A phenylalanine on a surface loop, with an arginine beside it and a tyrosine just beyond, is the landmark of this site on an NAD-dependent epimerase/dehydratase family protein from Pseudomonadota. Nearby runs a helix rich in leucine. The binder is a helical minibinder of 63 residues. Nothing here rests on measurement; every structure and every effect on binding is predicted.

Target sequence: MTKLLLAGATGMVGTAALARLLADARVTQVVAPTRRALAPHAKLLNPITTIADLPHHADWWAVDGAICALGTTRAQTPDPSAYRRIDHDYPLTIATLVRKHGATRFALVSSAGADARSRFAYTRLKGELEDAIGSLDFPSLTIARPGMLGGERSEHRSMEKNLLTLLRLAAPILPASARINPASTVADLLVEAALNGAPGRHVITTAQIARAADTRG

Starting binder: DRAELVRDALRRLVIEAAEDGDEEMLVRALYMYKGFSGNREAARDLYDKAVEIFNKKIASRSS

The predicted pose of the binder on its target:
Amino acid sequence: MTKLLLAGATGMVGTAALARLLADARVTQVVAPTRRALAPHAKLLNPITTIADLPHHADWWAVDGAICALGTTRAQTPDPSAYRRIDHDYPLTIATLVRKHGATRFALVSSAGADARSRFAYTRLKGELEDAIGSLDFPSLTIARPGMLGGERSEHRSMEKNLLTLLRLAAPILPASARINPASTVADLLVEAALNGAPGRHVITTAQIARAADTRG
Amino acid sequence: DRAELVRDALRRLVIEAAEDGDEEMLVRALYMYKGFSGNREAARDLYDKAVEIFNKKIASRSS
Repeated sequence: MTKLLLAGATGMVGTAALARLLADARVTQVVAPTRRALAPHAKLLNPITTIADLPHHADWWAVDGAICALGTTRAQTPDPSAYRRIDHDYPLTIATLVRKHGATRFALVSSAGADARSRFAYTRLKGELEDAIGSLDFPSLTIARPGMLGGERSEHRSMEKNLLTLLRLAAPILPASARINPASTVADLLVEAALNGAPGRHVITTAQIARAADTRG
Repeated sequence: DRAELVRDALRRLVIEAAEDGDEEMLVRALYMYKGFSGNREAARDLYDKAVEIFNKKIASRSS
């Protein structure tokens, strides 16, 4: 009987994670705080929240484990302070609250190249978040560092579409470290980590995600 | 060969993303290039070039 929190349920990985959690017999409740309501489900508790209005004393923070798949892009959030709030401060607040309320397992979507010393804001913020969540001392912490995520298509992202097409055509010669990481594979790995994650801190690399995707076929 | 075609395409994509100020695409393409090329010097050169182009683009947006 396991109660889990999913942050970022509407993103690419989060959507796949939510579907997997709702279908999983091991999971009795999913808490998914979102800005807009999700489709109702018997297992779903869906508090409507914003960064500004996170209730620190809500009973639904009391979960066994959590998955954080929150994130934004510079294109969607060009303001640097808003970018930091969404990609760093908000995820850290959620992790802090679930930890305070007893969560023992945490699974985070980070990124390939995450490094608090990075010269790029994107990978620097991801690295800073990894470090900050690491300091919360979850008994089990799993960090996925996907490269290029697959499983979503957008006509507004012609450059991304071109890269994904190139990578698909070149797939037979790509090393695992350069392969597309399916969002569904990342979601599956993080769901397992939140349910049964081993003690300690664990990093799942781009190559490991790609190899896991090959096994699923 | 196909590997060189992919390296060239990734290099071009890094530069295009930097010129467009698309940090997420830039970083993803750059780290794919690094993982694919196996040449640390070429990857560092591309990284340095991308940082310069990107920072110039972002600076022009704020003005």

At the start, binder helix 1 lies along target M159, L163 and L166, helix 2 crosses target F120 and Y122, and helix 3 meets target R119 and F120. Each mutant is built on, and compared with, the current lead, initially this starting binder.

## Mutant 1: position 27

V to R at position 27 is likely detrimental to binding. Binder V27 rests against target F120 and Y122, and with arginine there the binder cannot be placed reliably. A long, charged side chain presumably fits poorly against those rings. The starting binder remains the current lead.

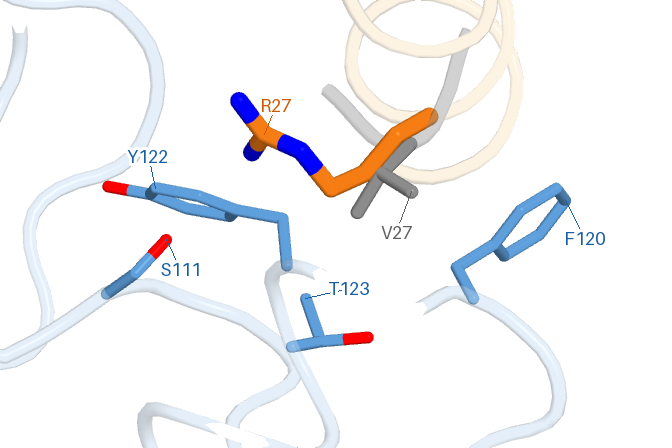
V to R at position 27, with the old side chain gray, the new one orange, and target residues including F120 and Y122 blue. Here and below, any dashes link polar atoms that lie close in one sampled model; the text follows the consensus of the predictions, so the two can differ.

## Mutant 2: position 24

With E to D at position 24, the binder is predicted to bind much as before. The shorter acid still touches target Y122 but gives up hydrogen bonds to Y83 and the R74 backbone, while binder R2 picks up target I173. Those bonds seem to contribute little on balance. E24 stays.

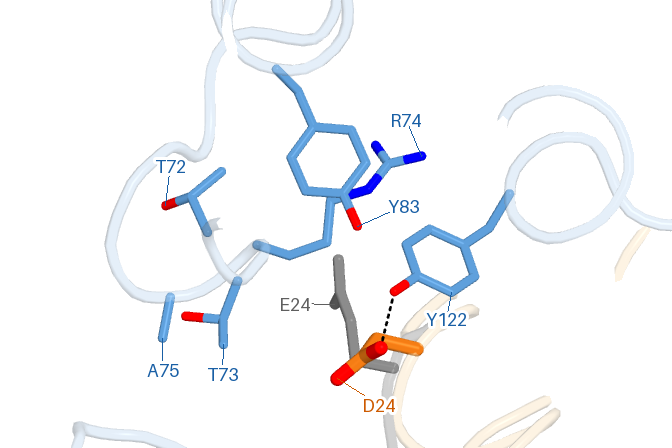
E to D at position 24, beside target R74, Y83 and Y122.

## Mutant 3: positions 23 and 28

For E to V at position 23 with R to V at position 28, the computed outcome is negative for binding. No dependable complex emerges. Binder E23 hydrogen-bonds to the backbone of target A121 and Y122, and binder R28 to Y122. Valine side chains can do neither, though either mutation could be responsible. Both are dropped.

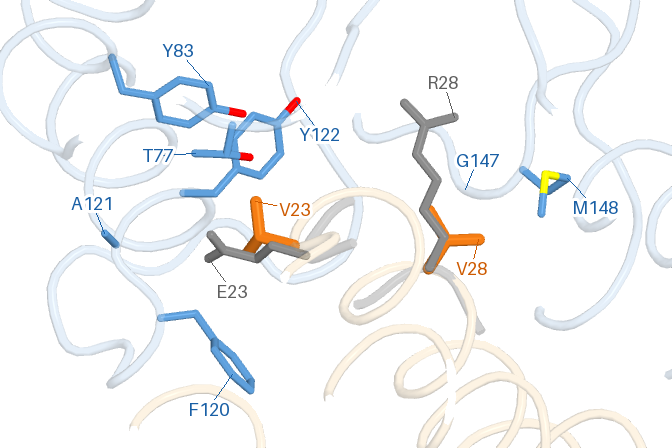
E to V at position 23 and R to V at position 28, near target A121, Y122 and M148.

## Mutant 4: position 51

V to Y at position 51 greatly increases predicted affinity. Both side chains lie against target R119 and F120, and binder E24 even loses its packing against target R74, so the contacts alone do not explain the gain. Plausibly the longer tyrosine covers the arginine and the ring more fully than a short, branched valine. This becomes the current lead.

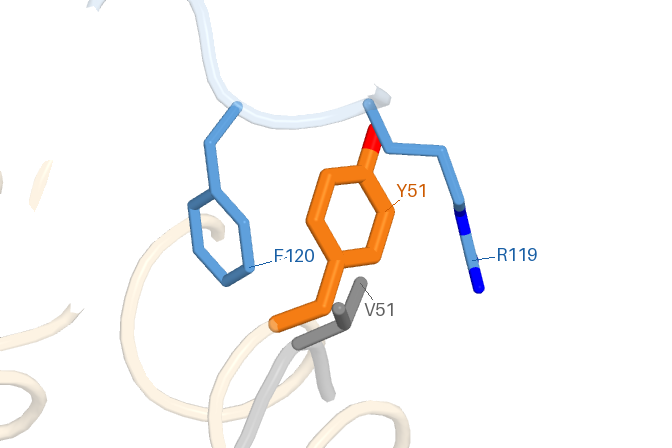
V to Y at position 51, against target R119 and F120.

## Mutant 5: positions 36 and 51

Carrying F to V at position 36 and Y to E at position 51, the modelled complex appears about as stable as the current lead. Binder V36 keeps target P175 but lets go of L174 and A178. Binder E51 keeps both of the tyrosine's partners and adds a salt bridge to target R119. The mutations may be individually harmless or may cancel; neither is kept.

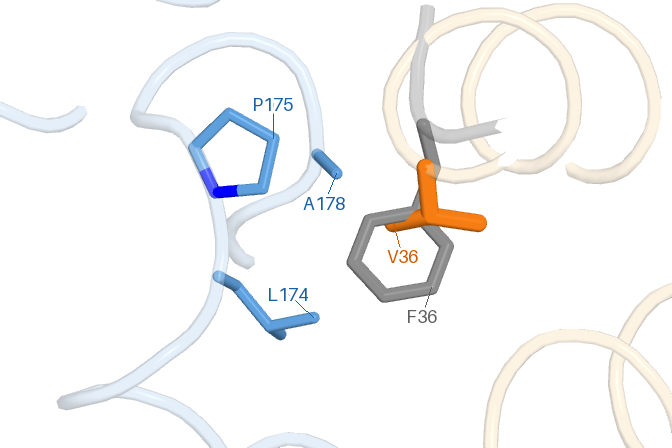
F to V at position 36, near target L174, P175 and A178.

## Mutant 6: position 20

The mutant with D to E at position 20 is expected to bind about as strongly. In the current lead, binder D20 has no consistent partner, whereas glutamate, one methylene longer, reaches target M159. Binder Y31 also gains target A112. These additions apparently count for little, and the lead is unchanged.

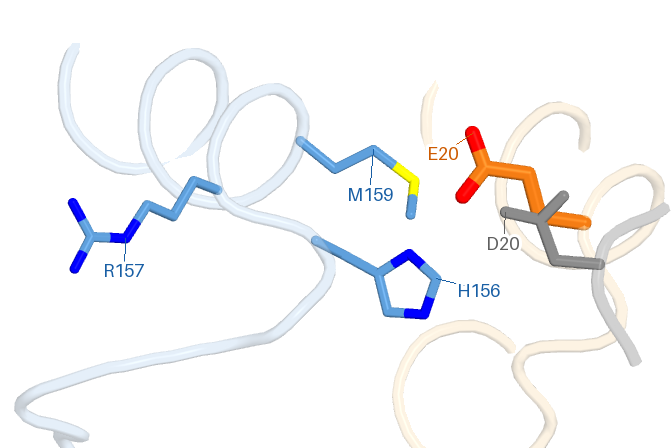
D to E at position 20, near target R157 and M159.

## Mutant 7: positions 26 and 28

L to R at position 26 with R to H at position 28 is predicted to be highly detrimental. Binder L26 leans on target F120, while binder R28 only grazes target G147, M148 and L149. The mutant finds no convincing binding position. Placing a charge against F120 is a plausible cause, but the histidine cannot be excluded. Both are discarded.

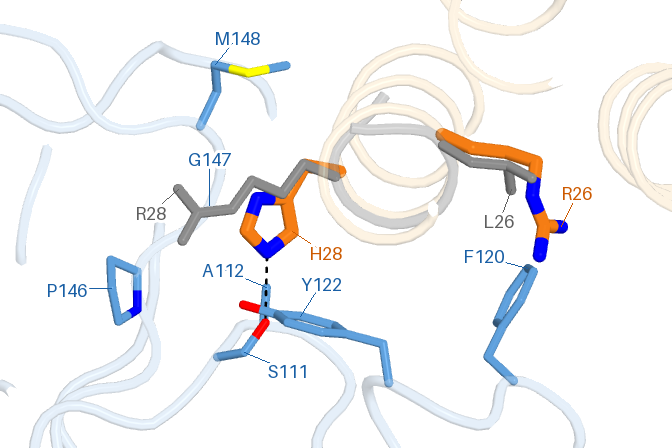
L to R at position 26 and R to H at position 28, near target F120, Y122 and M148.

## Mutant 8: position 12

Given R to L at position 12, the binder is expected to engage the target about as readily as before. Neither side chain holds a lasting contact, so the added hydrophobic surface probably goes unused. Small shifts elsewhere, including binder V6 moving from target L166 to L174, bring no net benefit. R12 stays.

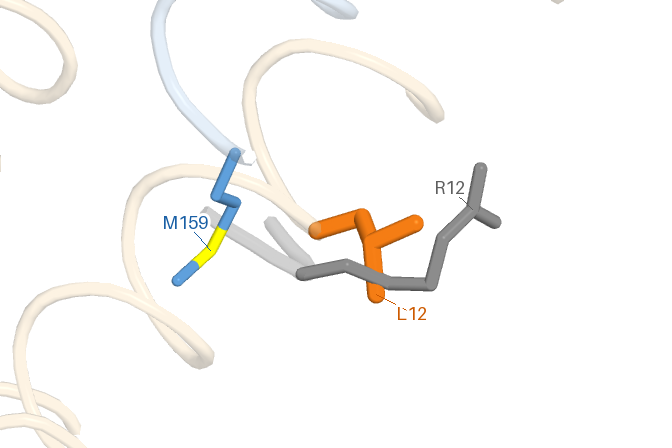
R to L at position 12, with target M159.

## Mutant 9: positions 24, 27 and 47

Combining E to Q at position 24, V to F at position 27 and Y to E at position 47 computes as strongly negative for binding. Binder F27 leaves target Y122 for A112 and G113, and binder Y31 loses G113, which suggests crowding. Binder Q24 gains a hydrogen bond to the target T72 backbone, while binder E47 trades a hydrogen bond to the target R119 backbone for a salt bridge. The effects cannot be separated here, and the set is dropped.

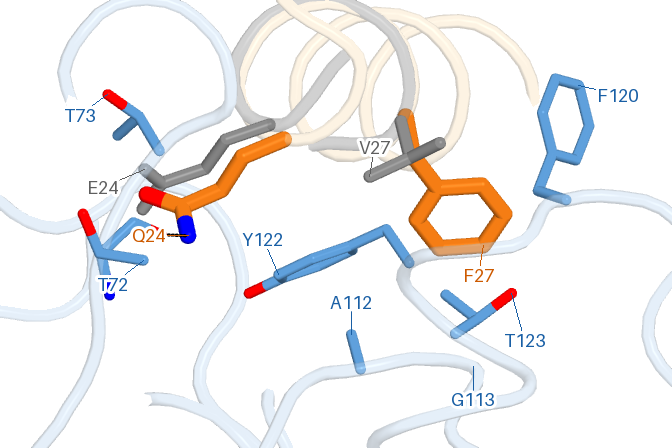
V to F at position 27 and E to Q at position 24, near target T72, G113, F120 and Y122.

## Mutant 10: positions 6 and 27

With V to F at position 6 and V to F at position 27, predicted affinity falls far below the current lead. Binder F6 spreads over target L166, L167, A170 and L174. But F27 again takes target G113 from binder Y31, and binder E23 loses its hold on target Y122. Two large losses sharing F27 suggest that the ring is too bulky here, although neither isolates it. Both valines stay.

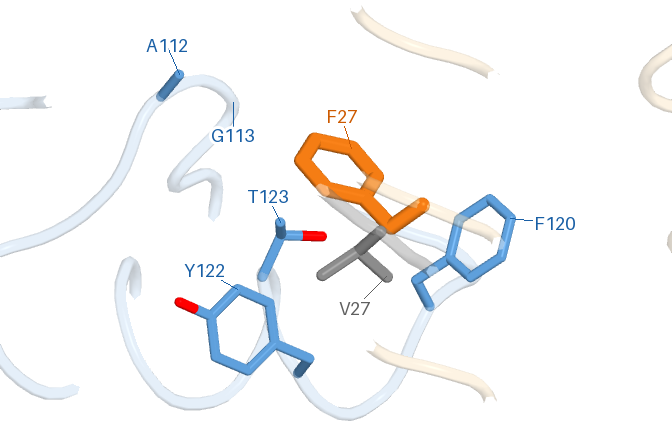
V to F at position 27, among target A112, G113, F120 and Y122.

## Mutant 11: positions 30 and 51

Carrying L to F at position 30 and Y to I at position 51, the modelled complex appears much less stable. Binder L30 only brushes target F120, and F30 has no regular partner. Binder I51 still meets target R119 and F120, but binder F54 loses F120. Isoleucine branches near the backbone like valine and may likewise cover this loop poorly, though F30 could contribute. Neither is retained.

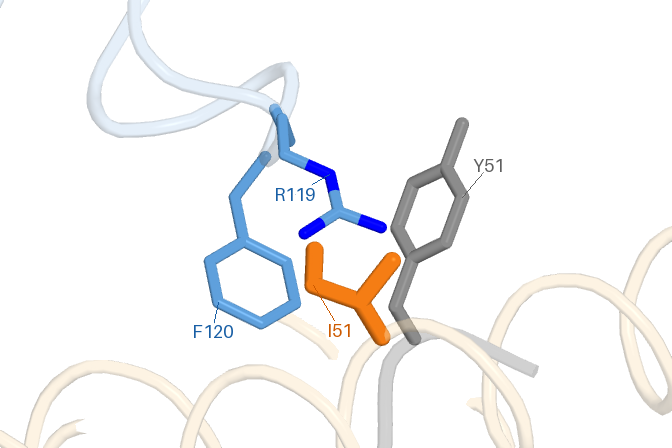
Y to I at position 51, against target R119 and F120.

## Mutant 12: positions 22, 23 and 32

The mutant with D to E at position 22, E to W at position 23 and M to Q at position 32 is expected to bind far less strongly. In the current lead, binder D22 pairs with target R157, E23 pairs with target R74 and bonds to the A121 and Y122 backbone, and M32 touches target M148 and A178. Tryptophan cannot replace those polar interactions, and glutamine makes a hydrophobic contact polar. Without a trustworthy model of the complex, the cause remains uncertain. All are dropped.

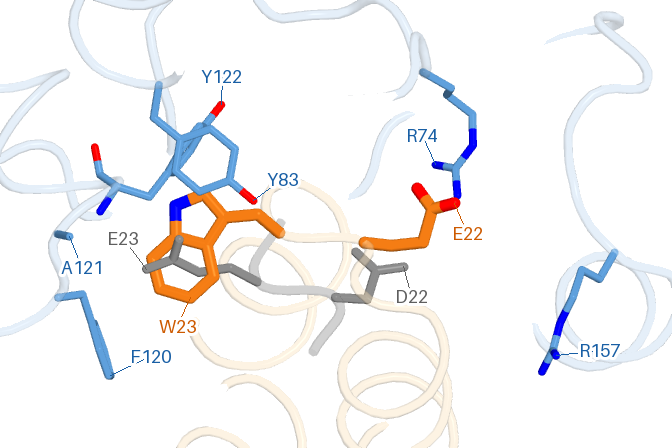
E to W at position 23 and D to E at position 22, near target R74, A121, Y122 and R157.

## Mutant 13: position 35

G to A at position 35 is likely neutral for binding. The new methyl group turns a glancing approach to target S177 into a contact, and binder Y31 shifts from target G113 to A112 and T206. There seems to be room for alanine but little reward, so G35 stays.

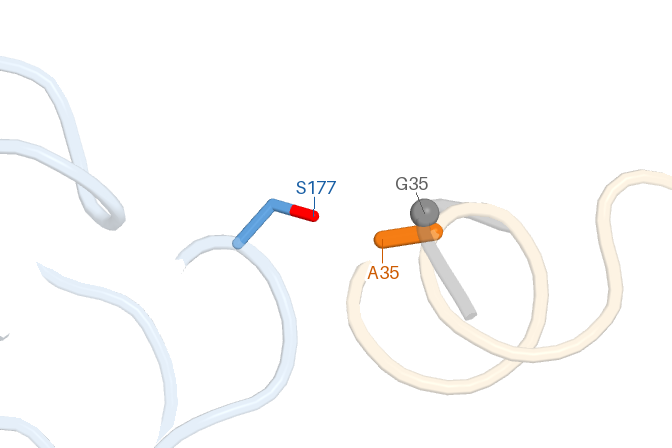
G to A at position 35, beside target S177.

## Mutant 14: positions 20 and 32

With D to E at position 20 and M to V at position 32, the binder is predicted to bind more readily. Binder V32 meets target L167 instead of M148 and A178, while binder E20, A17 and M25 all gain target M159. The binder seems to settle more closely along that hydrophobic helix. Since E20 alone is neutral, valine probably makes the difference, by itself or with the glutamate. Both enter the current lead.

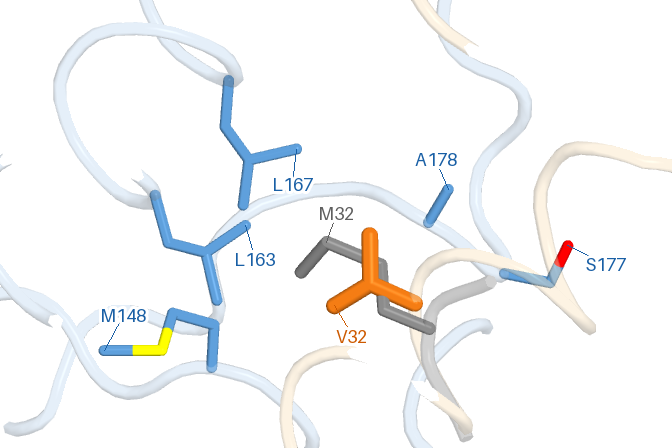
M to V at position 32, near target M148, L167 and A178.

## Mutant 15: positions 23, 31 and 51

For E to P at position 23, Y to E at position 31 and Y to V at position 51, the computed outcome is negative. Binder P23 forfeits the salt bridge to target R74 and the backbone bonds to A121 and Y122. Binder E31 keeps target A112 and G113, while V51 loses target R119. Undoing the earlier tyrosine gain probably hurts, but the other mutations may too. The lead stands.

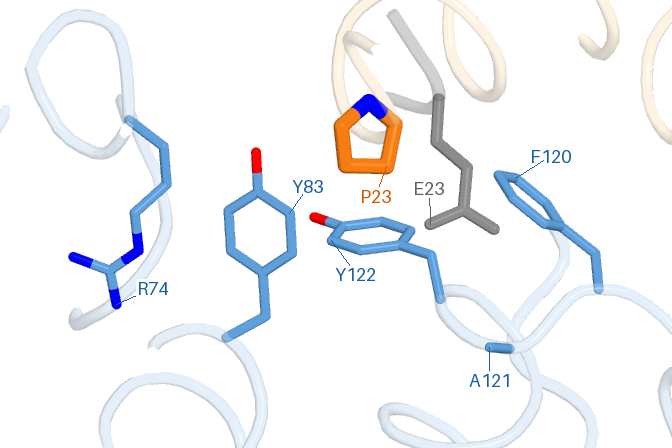
E to P at position 23, near target R74, Y83, A121 and Y122.

## Mutant 16: positions 10, 36 and 47

Together, L to I at position 10, F to M at position 36 and Y to E at position 47 increase predicted affinity. Binder I10 loosens its contact with target L166, and M36 keeps target L174 and A178 but loses I173 and P175. Binder E47 exchanges a backbone hydrogen bond for a salt bridge with target R119. That charge pairing is an appealing explanation, but E47 also appears in the poorly faring mutant 9 and is not isolated. All three join the current lead.

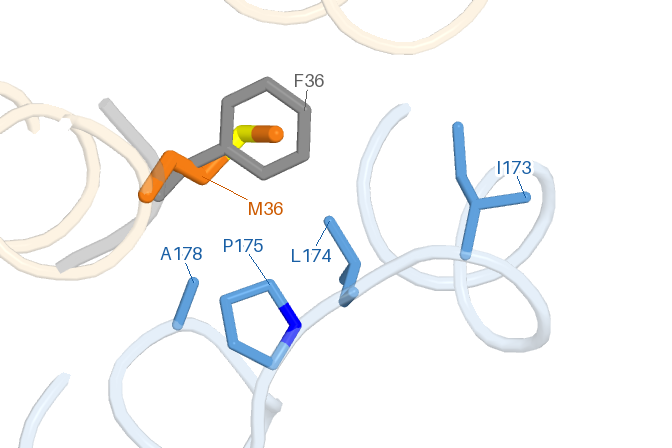
F to M at position 36, near target I173, L174, P175 and A178.

## Mutant 17: position 30

Carrying L to Y at position 30, the modelled complex appears about as stable as the current lead. Tyrosine loses the leucine's faint contact with target F120, and binder E47 also slips off that ring. Position 30 seems peripheral, and leucine stays.

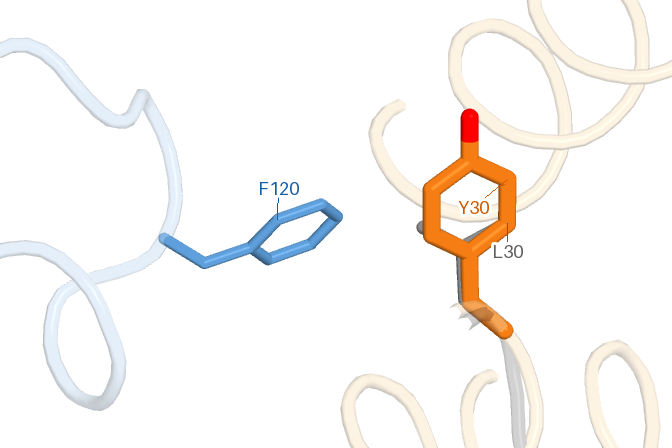
L to Y at position 30, with target F120.

## What the predictions favor

The best design overall is mutant 16, predicted to bind far better than the start. It carries I10, E20, V32, M36, E47 and Y51.

Final binder: DRAELVRDAIRRLVIEAAEEGDEEMLVRALYVYKGMSGNREAARDLEDKAYEIFNKKIASRSS

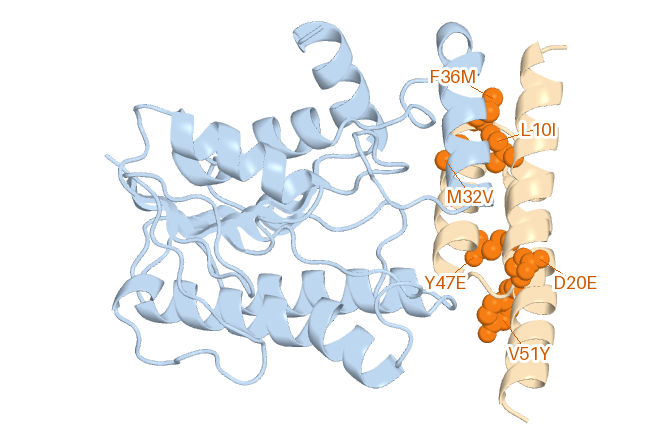
The final complex, with the target pale blue, the binder pale orange and side chains that differ from the start as orange spheres.

The predictions favor a binder that encloses target R119 and F120. The clearest preference is for tyrosine at binder position 51, with a compact valine at 27 and leucine at 26 against the phenylalanine, and acids at 47 and 48 pairing with the arginine. Glutamate at 23 holds the backbone of target A121 and Y122; every mutant replacing it fares worse, though always alongside other mutations. Along the target's hydrophobic stretch from M159 to A178, the favored binder offers nonpolar side chains: L13, M25, V32 and M36.

The models argue against arginine at binder position 27 and valine at 51 and, less directly, against phenylalanine at 27, arginine at 26 and isoleucine at 51. Single mutations at 12, 20, 24, 30 and 35 change little, so gaining or losing a contact need not shift predicted binding.